# Nanobody substitutions against a molybdopterin synthase sulfur carrier subunit

The target is the molybdopterin synthase sulfur carrier subunit from Breoghania.

Target sequence: MSETNLTSPVGTRRIQLRAGLVERAAMPFLDIPVPAQASAAALRAGIAEAYPELADVLGGCLLIAGDRVLGEDETVSAGMPLALVPPMRGG

Starting nanobody, numbered sequentially along the chain: QVQLQESGGGLVQAGGSLRLSCAASGTIFEYDKMGWYRQAPGKEREFVATINDEGKTAYADSVKGRFTISRDNAKNTVYLQMNSLKPEDTAVYYCAVRGFTLGFYFIPSVYWGQGTQVTVSS

Structure prediction before any mutation:
Amino acid sequence: MSETNLTSPVGTRRIQLRAGLVERAAMPFLDIPVPAQASAAALRAGIAEAYPELADVLGGCLLIAGDRVLGEDETVSAGMPLALVPPMRGG
Amino acid sequence: QVQLQESGGGLVQAGGSLRLSCAASGTIFEYDKMGWYRQAPGKEREFVATINDEGKTAYADSVKGRFTISRDNAKNTVYLQMNSLKPEDTAVYYCAVRGFTLGFYFIPSVYWGQGTQVTVSS
Repeated sequence: MSETNLTSPVGTRRIQLRAGLVERAAMPFLDIPVPAQASAAALRAGIAEAYPELADVLGGCLLIAGDRVLGEDETVSAGMPLALVPPMRGG
Repeated sequence: QVQLQESGGGLVQAGGSLRLSCAASGTIFEYDKMGWYRQAPGKEREFVATINDEGKTAYADSVKGRFTISRDNAKNTVYLQMNSLKPEDTAVYYCAVRGFTLGFYFIPSVYWGQGTQVTVSS
């Protein structure tokens, strides 16, 4: 709650980046303009539009809400922590 | 509004070099990241290279060691030096910038150029 990276700009949703995505984006998180309740598909589209440097790898990435992987049509409630994780082989 | 103008494309033989430039104009007062992307016919647009406001770069694996991105902040211009060009590099190259504009200081936006054709003949 007191962490400065927990507050996103107005009208955006913050998604934490993991592993090599941090290096590719040169930042530890993304802020994307999506509805507060957005599907995994909407989140991916928002990421691709706002962060084109990630667009071509997004299809292989997992979206995590809290402690579980989102299905493509699944929506998340506002305030649920989100992360984007690259595909891991054995990891 | 923000306008991007790419230049430097053209026809070149394999092994040759080209330097692309992209000048940004308009109401952007601070650029977060500038980059190059390419799209070959029938394929999806792909990431080529980016450079952030601190000079940190990232490259697609297919271009590492051959392409170099740089920026001139005084001119609001990003460059892509492309060496050792291959026919597989043939594509329309787009620049994109992410930055803050007047009136939207806290929410950066992404702006795209119209593209410049690069054709590498064998």

All structures and binding effects here are computed predictions, with no experimental measurements behind them.

## A to E at position 58

The starting nanobody, our current lead, has no reliable pose on the target, so its CDR2 residue A58 has no assignable partner. With glutamate here, the mutant is predicted to be a looser binder. It too lacks a dependable pose, leaving no contacts to explain the loss.

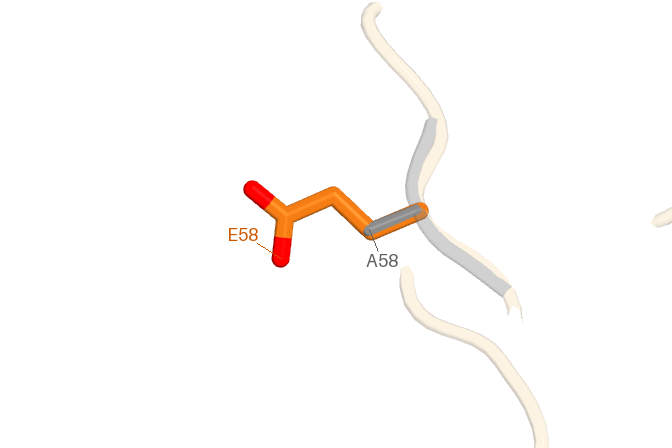
A to E at position 58, with the old binder overlaid on the new pose and no target residue near enough to draw; close-ups show old side chains in gray, new ones in orange and target residues in blue. The close-ups each come from a single predicted structure, whose polar contacts are dashed; the text follows the consensus of the predictions, so the two can differ.

## A to V at position 58, R to L at position 98

This mutant enlarges A58 and removes the charge of R98 in CDR3, neither of which has established contacts. It is modelled to grip the target less tightly. Its placement remains uncertain, and the two substitutions cannot be separated.

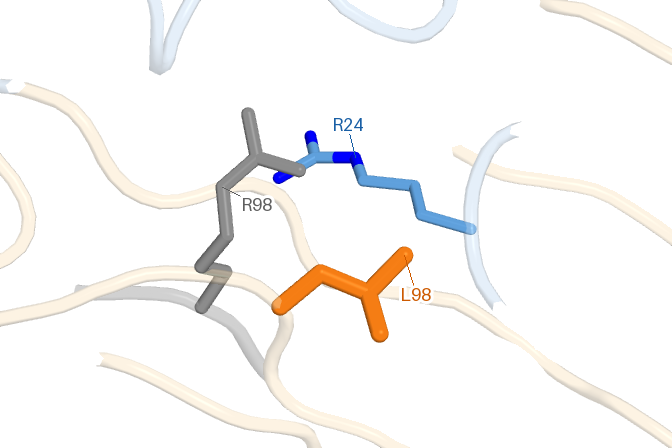
R to L at position 98 near target R24, with the old binder overlaid on the new pose.

## V to P at position 110

Proline replaces V110 in CDR3, again with no known partner. The mutant is predicted to bind worse. Proline restricts the backbone and removes an amide hydrogen, but without a credible pose we cannot tell whether either matters.

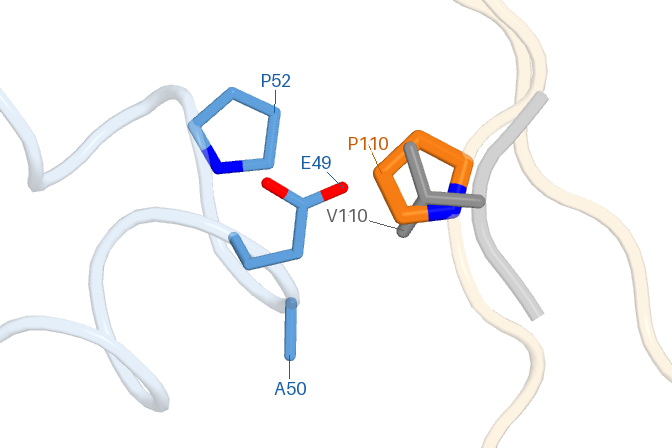
V to P at position 110, with target E49, A50 and P52.

## L to Y at position 102, Y to V at position 105, F to L at position 106

These CDR3 substitutions rearrange the loop's aromatic and aliphatic side chains at positions with no defined contacts. Against the current lead, the mutant ranks higher for predicted binding, and it becomes the new lead.

A pose now emerges, although none of the new residues touches the target consistently. The benefit may come indirectly through the loop's shape, and no single substitution can take the credit.

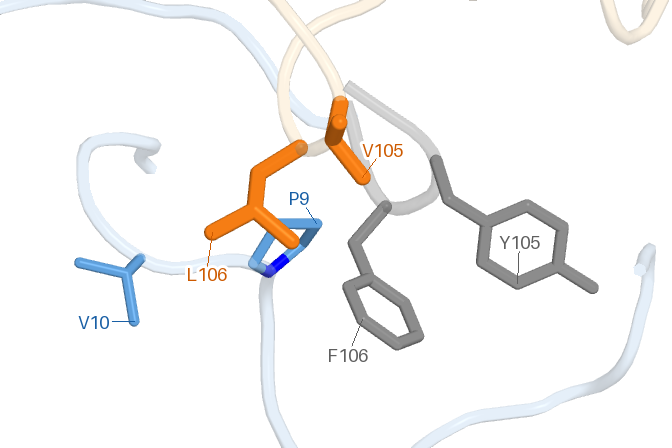
F to L at position 106 and Y to V at position 105, with target P9 and V10.

## K to A at position 33, V to I at position 110

In the current lead, K33 of CDR1 hydrogen-bonds to the backbone of target A25 and forms a salt bridge with target E53, while V110 rests against target A50 and P52. Shortening the first and enlarging the second is expected to weaken the complex greatly. The pose becomes unreliable, and either lost polar contacts or added bulk could be responsible.

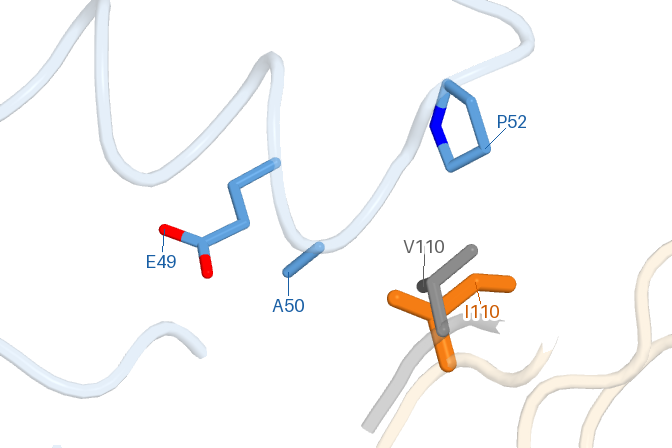
V to I at position 110 in the double mutant, with target E49, A50 and P52.

## V to I at position 110

Here isoleucine alone replaces the valine lying against target A50 and P52. The result is a far looser binder in the prediction, again without a settled pose. In this background the extra methylene apparently does not fit, and it is enough to produce a large loss with K33 intact.

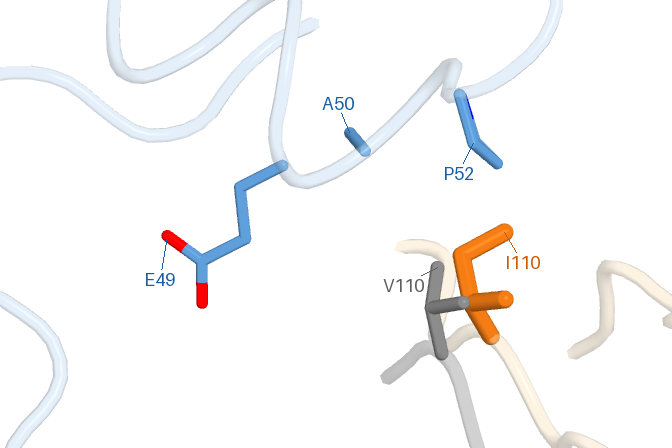
V to I at position 110, with target E49, A50 and P52.

## N to Y at position 52, A to V at position 58, R to K at position 98

In CDR2, N52 grazes target A26 and A58 sits against target R24. Binder R98 hydrogen-bonds to the backbone of target A50, lies along Y51 and pairs with E53. The triple mutant is computed to grip much less tightly and has no trustworthy pose.

Lysine keeps the charge but lacks arginine's flat, multiple-donor guanidinium group. That could matter, as could crowding from the larger CDR2 residues.

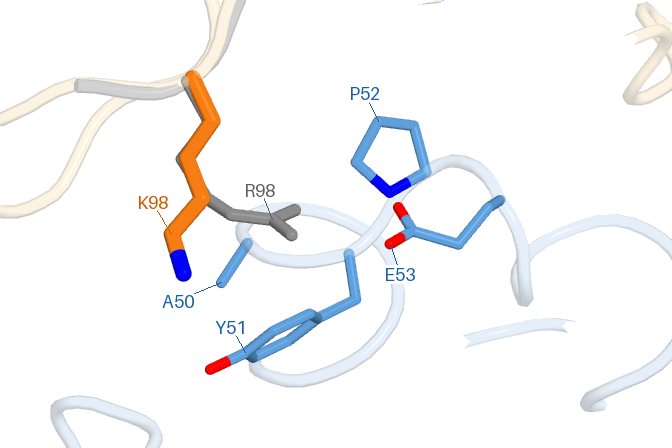
R to K at position 98, overlaid on the earlier design's pose, with target A50, Y51, P52 and E53.

## E to M at position 30, K to L at position 56, V to M at position 110

E30 in CDR1 has no persistent partner, K56 in CDR2 leans on target A26, and V110 meets target A50 and P52. This more hydrophobic mutant is predicted to bind far worse, and its placement is unresolved. Methionine may crowd position 110 as isoleucine seems to, though the other substitutions could contribute.

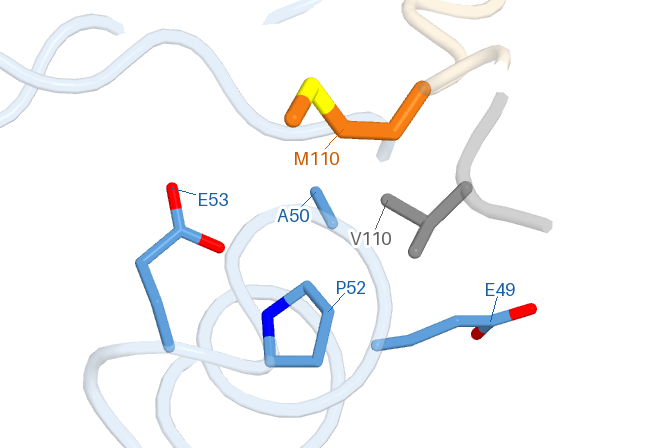
V to M at position 110, with target E49, A50, P52 and E53.

## K to G at position 56

Glycine removes the side chain that K56 lays against target A26. The mutant ranks below the current lead for predicted binding and loses its defined pose. Some side chain seems useful here, either to cover A26 or to steady CDR2.

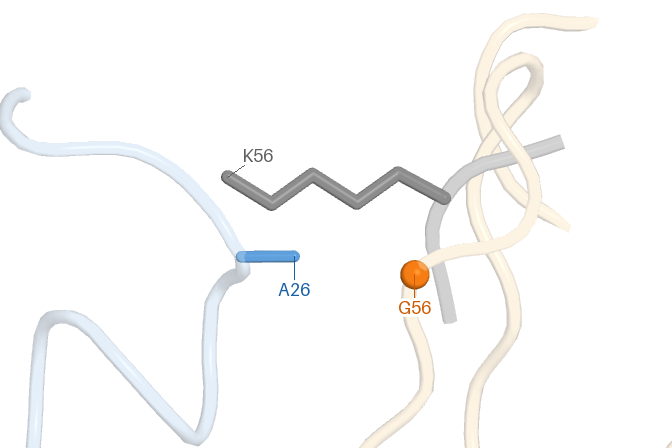
K to G at position 56, with target A26.

## P to I at position 108, V to I at position 110

P108 in CDR3 makes no lasting contact, while V110 touches target A50 and P52. Placing isoleucine at both is expected to strengthen the complex, and this mutant becomes the lead.

The pose shifts. I108 nestles against target P33, A50 and Y51, and I110 against target A50, while their backbones hydrogen-bond to those of target L6 and T4, respectively. Since I110 alone is strongly unfavorable, the substitution at 108 is what turns the result around. Replacing proline frees the backbone and supplies a branched side chain for a nonpolar patch, probably reseating the loop so that I110 fits.

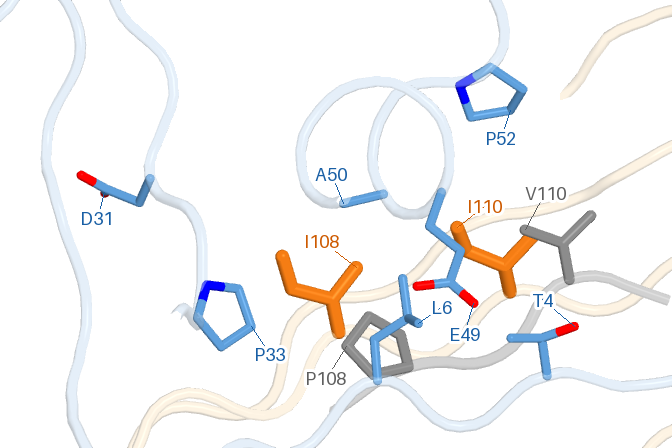
P to I at position 108 and V to I at position 110, with target T4, L6, D31, P33, E49, A50 and P52.

## A to G at position 58

A58 now only brushes target E23 and R24. With its methyl group removed, the mutant is a tighter predicted binder and takes over as the lead.

The pose moves again. G58 lightly touches target E23, R24 and A26, while binder K33 gains contact with target A26 and binder T50 with target A25. Glycine probably lets this face settle closer, consistent with the losses in earlier mutants carrying glutamate or valine here.

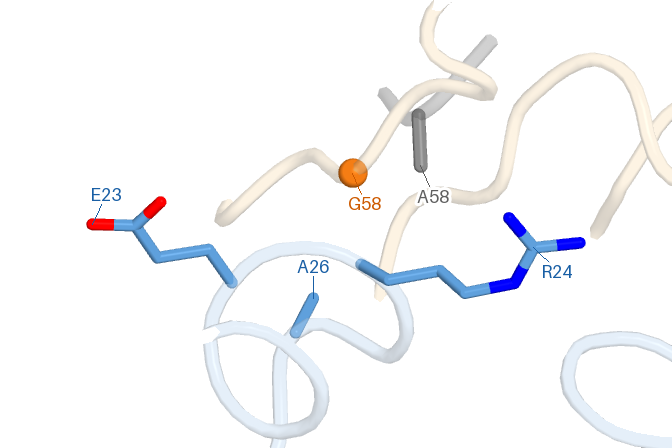
A to G at position 58, with target E23, R24 and A26.

## K to A at position 33, K to T at position 56

K33 bonds to the backbone of target A25, contacts A26 and pairs with E53; K56 also contacts target A26. With both lysines replaced, the mutant is modelled to grip more tightly, and both substitutions are carried forward.

A33 only skims target E53, while T56 preserves the contact with target A26. Binder T50 now meets target E53, and binder N52 hydrogen-bonds to the backbone of target A26. Shorter side chains may let these neighbors engage, though the individual effects are unresolved. The K33 salt bridge is evidently dispensable in this background.

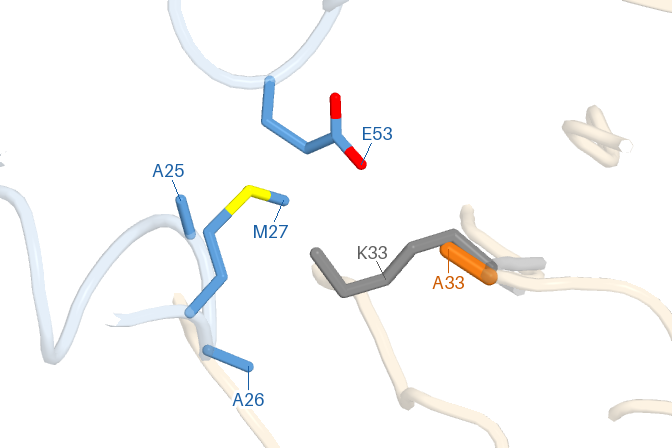
K to A at position 33, with target A25, A26, M27 and E53.

## N to G at position 52, I to R at position 108

N52 supplies the hydrogen bond to target A26, and I108 covers target P33, A50 and Y51. This mutant is predicted to bind much worse, with no convincing pose. Glycine has no side chain to make that bond, and arginine brings charge to a largely nonpolar patch; either could account for the loss.

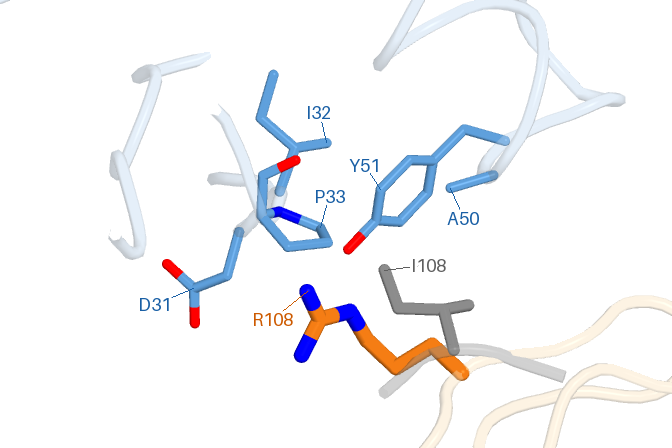
I to R at position 108, overlaid on the earlier design's pose, with target D31, I32, P33, A50 and Y51.

## T to Y at position 50, F to N at position 100, L to T at position 106

T50 in CDR2 fits against target A25 and E53. In CDR3, F100 just reaches target Y51, and L106 lightly touches target T12, D31 and P33. The mutant ranks far below the current lead for computed binding and cannot be placed reliably. Tyrosine may be too large for position 50, although making the CDR3 residues polar could also unsettle that loop.

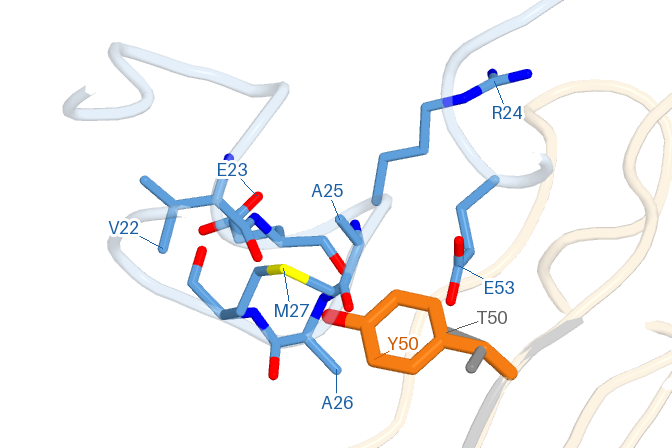
T to Y at position 50, overlaid on the earlier design's pose, with target residues V22 through M27 and E53.

## T to Y at position 57, R to T at position 98

T57 in CDR2 has only glancing contact with target E23 and A26, whereas R98 engages target A50, Y51 and E53. The pair of substitutions is expected to weaken the complex severely, and no clear pose survives. Threonine lacks both arginine's reach and its charge, a plausible cause, though the bulky Y57 may share the blame.

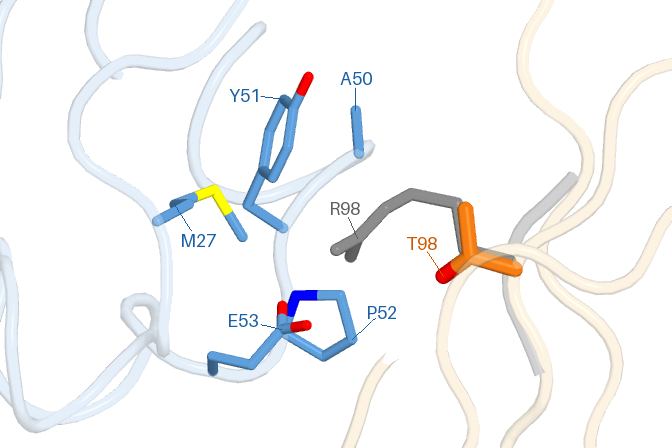
R to T at position 98, overlaid on the earlier design's pose, with target M27, A50, Y51, P52 and E53.

## T to H at position 50, T to A at position 57

These substitutions replace the threonine against target A25 and E53 and the one skirting target E23 and A26. The resulting mutant is a much looser binder in the model.

H50 nevertheless keeps the old contacts and adds hydrogen bonds to the backbone of target R24 and A25, while A57 remains peripheral. The contacts do not explain the loss. Fitting and desolvating the ring may cost more than those bonds return, but histidine is not tested alone.

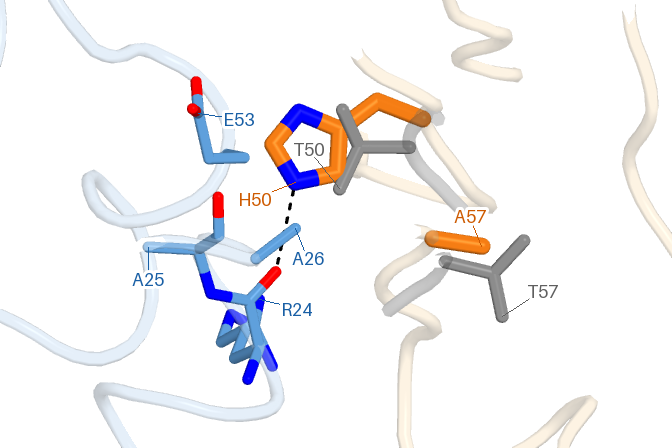
T to H at position 50 and T to A at position 57, with target R24, A25, A26 and E53.

## T to S at position 57, I to L at position 110

T57 lies at the edge of target E23 and A26, and I110 now contacts target A50 and P52. The mutant is predicted to grip about as tightly, so the current lead stays. S57 keeps the same light contacts, while L110 retains P52 but loses A50. Both positions appear to tolerate these conservative substitutions, at least together.

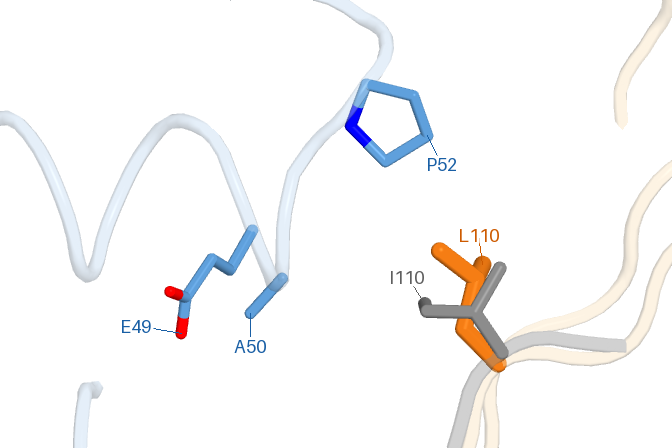
I to L at position 110, with target E49, A50 and P52.

## The resulting design

The best design carries A33, T56, G58, Y102, V105, L106, I108 and I110. Its predicted binding is far better than that of the starting nanobody, with moderate confidence in the modelled interface.

Final sequence: QVQLQESGGGLVQAGGSLRLSCAASGTIFEYDAMGWYRQAPGKEREFVATINDEGTTGYADSVKGRFTISRDNAKNTVYLQMNSLKPEDTAVYYCAVRGFTYGFVLIISIYWGQGTQVTVSS

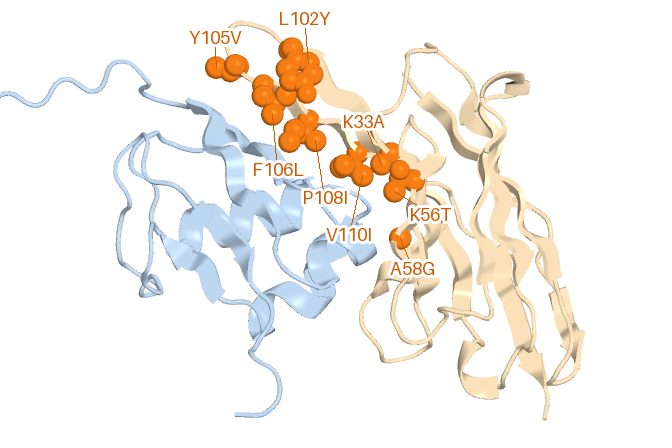
The whole final complex, with the target in pale blue, the binder in pale orange and side chains that differ from the start as orange spheres.

## What this target wants from a binder

The predictions favor a binder built around the target's A50 to E53 segment. Arginine at binder position 98 suits it, combining a backbone hydrogen bond to A50, contact with Y51 and a salt bridge to E53. Branched hydrophobic residues cover the adjoining surface: isoleucine at 108 for target P33, A50 and Y51, and isoleucine or leucine at 110 for target P52.

Framework aromatics, never varied here, complete that site. Binder Y37 and W112 rest on target P52, and Y37 also bonds to the backbone of target E53. Binder F47 lies against target R24 and E53 and makes a backbone hydrogen bond with target D56. Binder E46 sits near that same aspartate, a possible repulsion that remains untested.

Around target R24 to A26, the predictions favor compact binder residues: alanine at 33, threonine at 50 and 56, asparagine at 52 for its hydrogen bond, and glycine at 58.

They argue against glycine at 56 and against enlarging position 110 while proline occupies 108. Rings at 50, arginine at 108 and replacements of R98 also look unfavorable, though that evidence comes only from combined substitutions.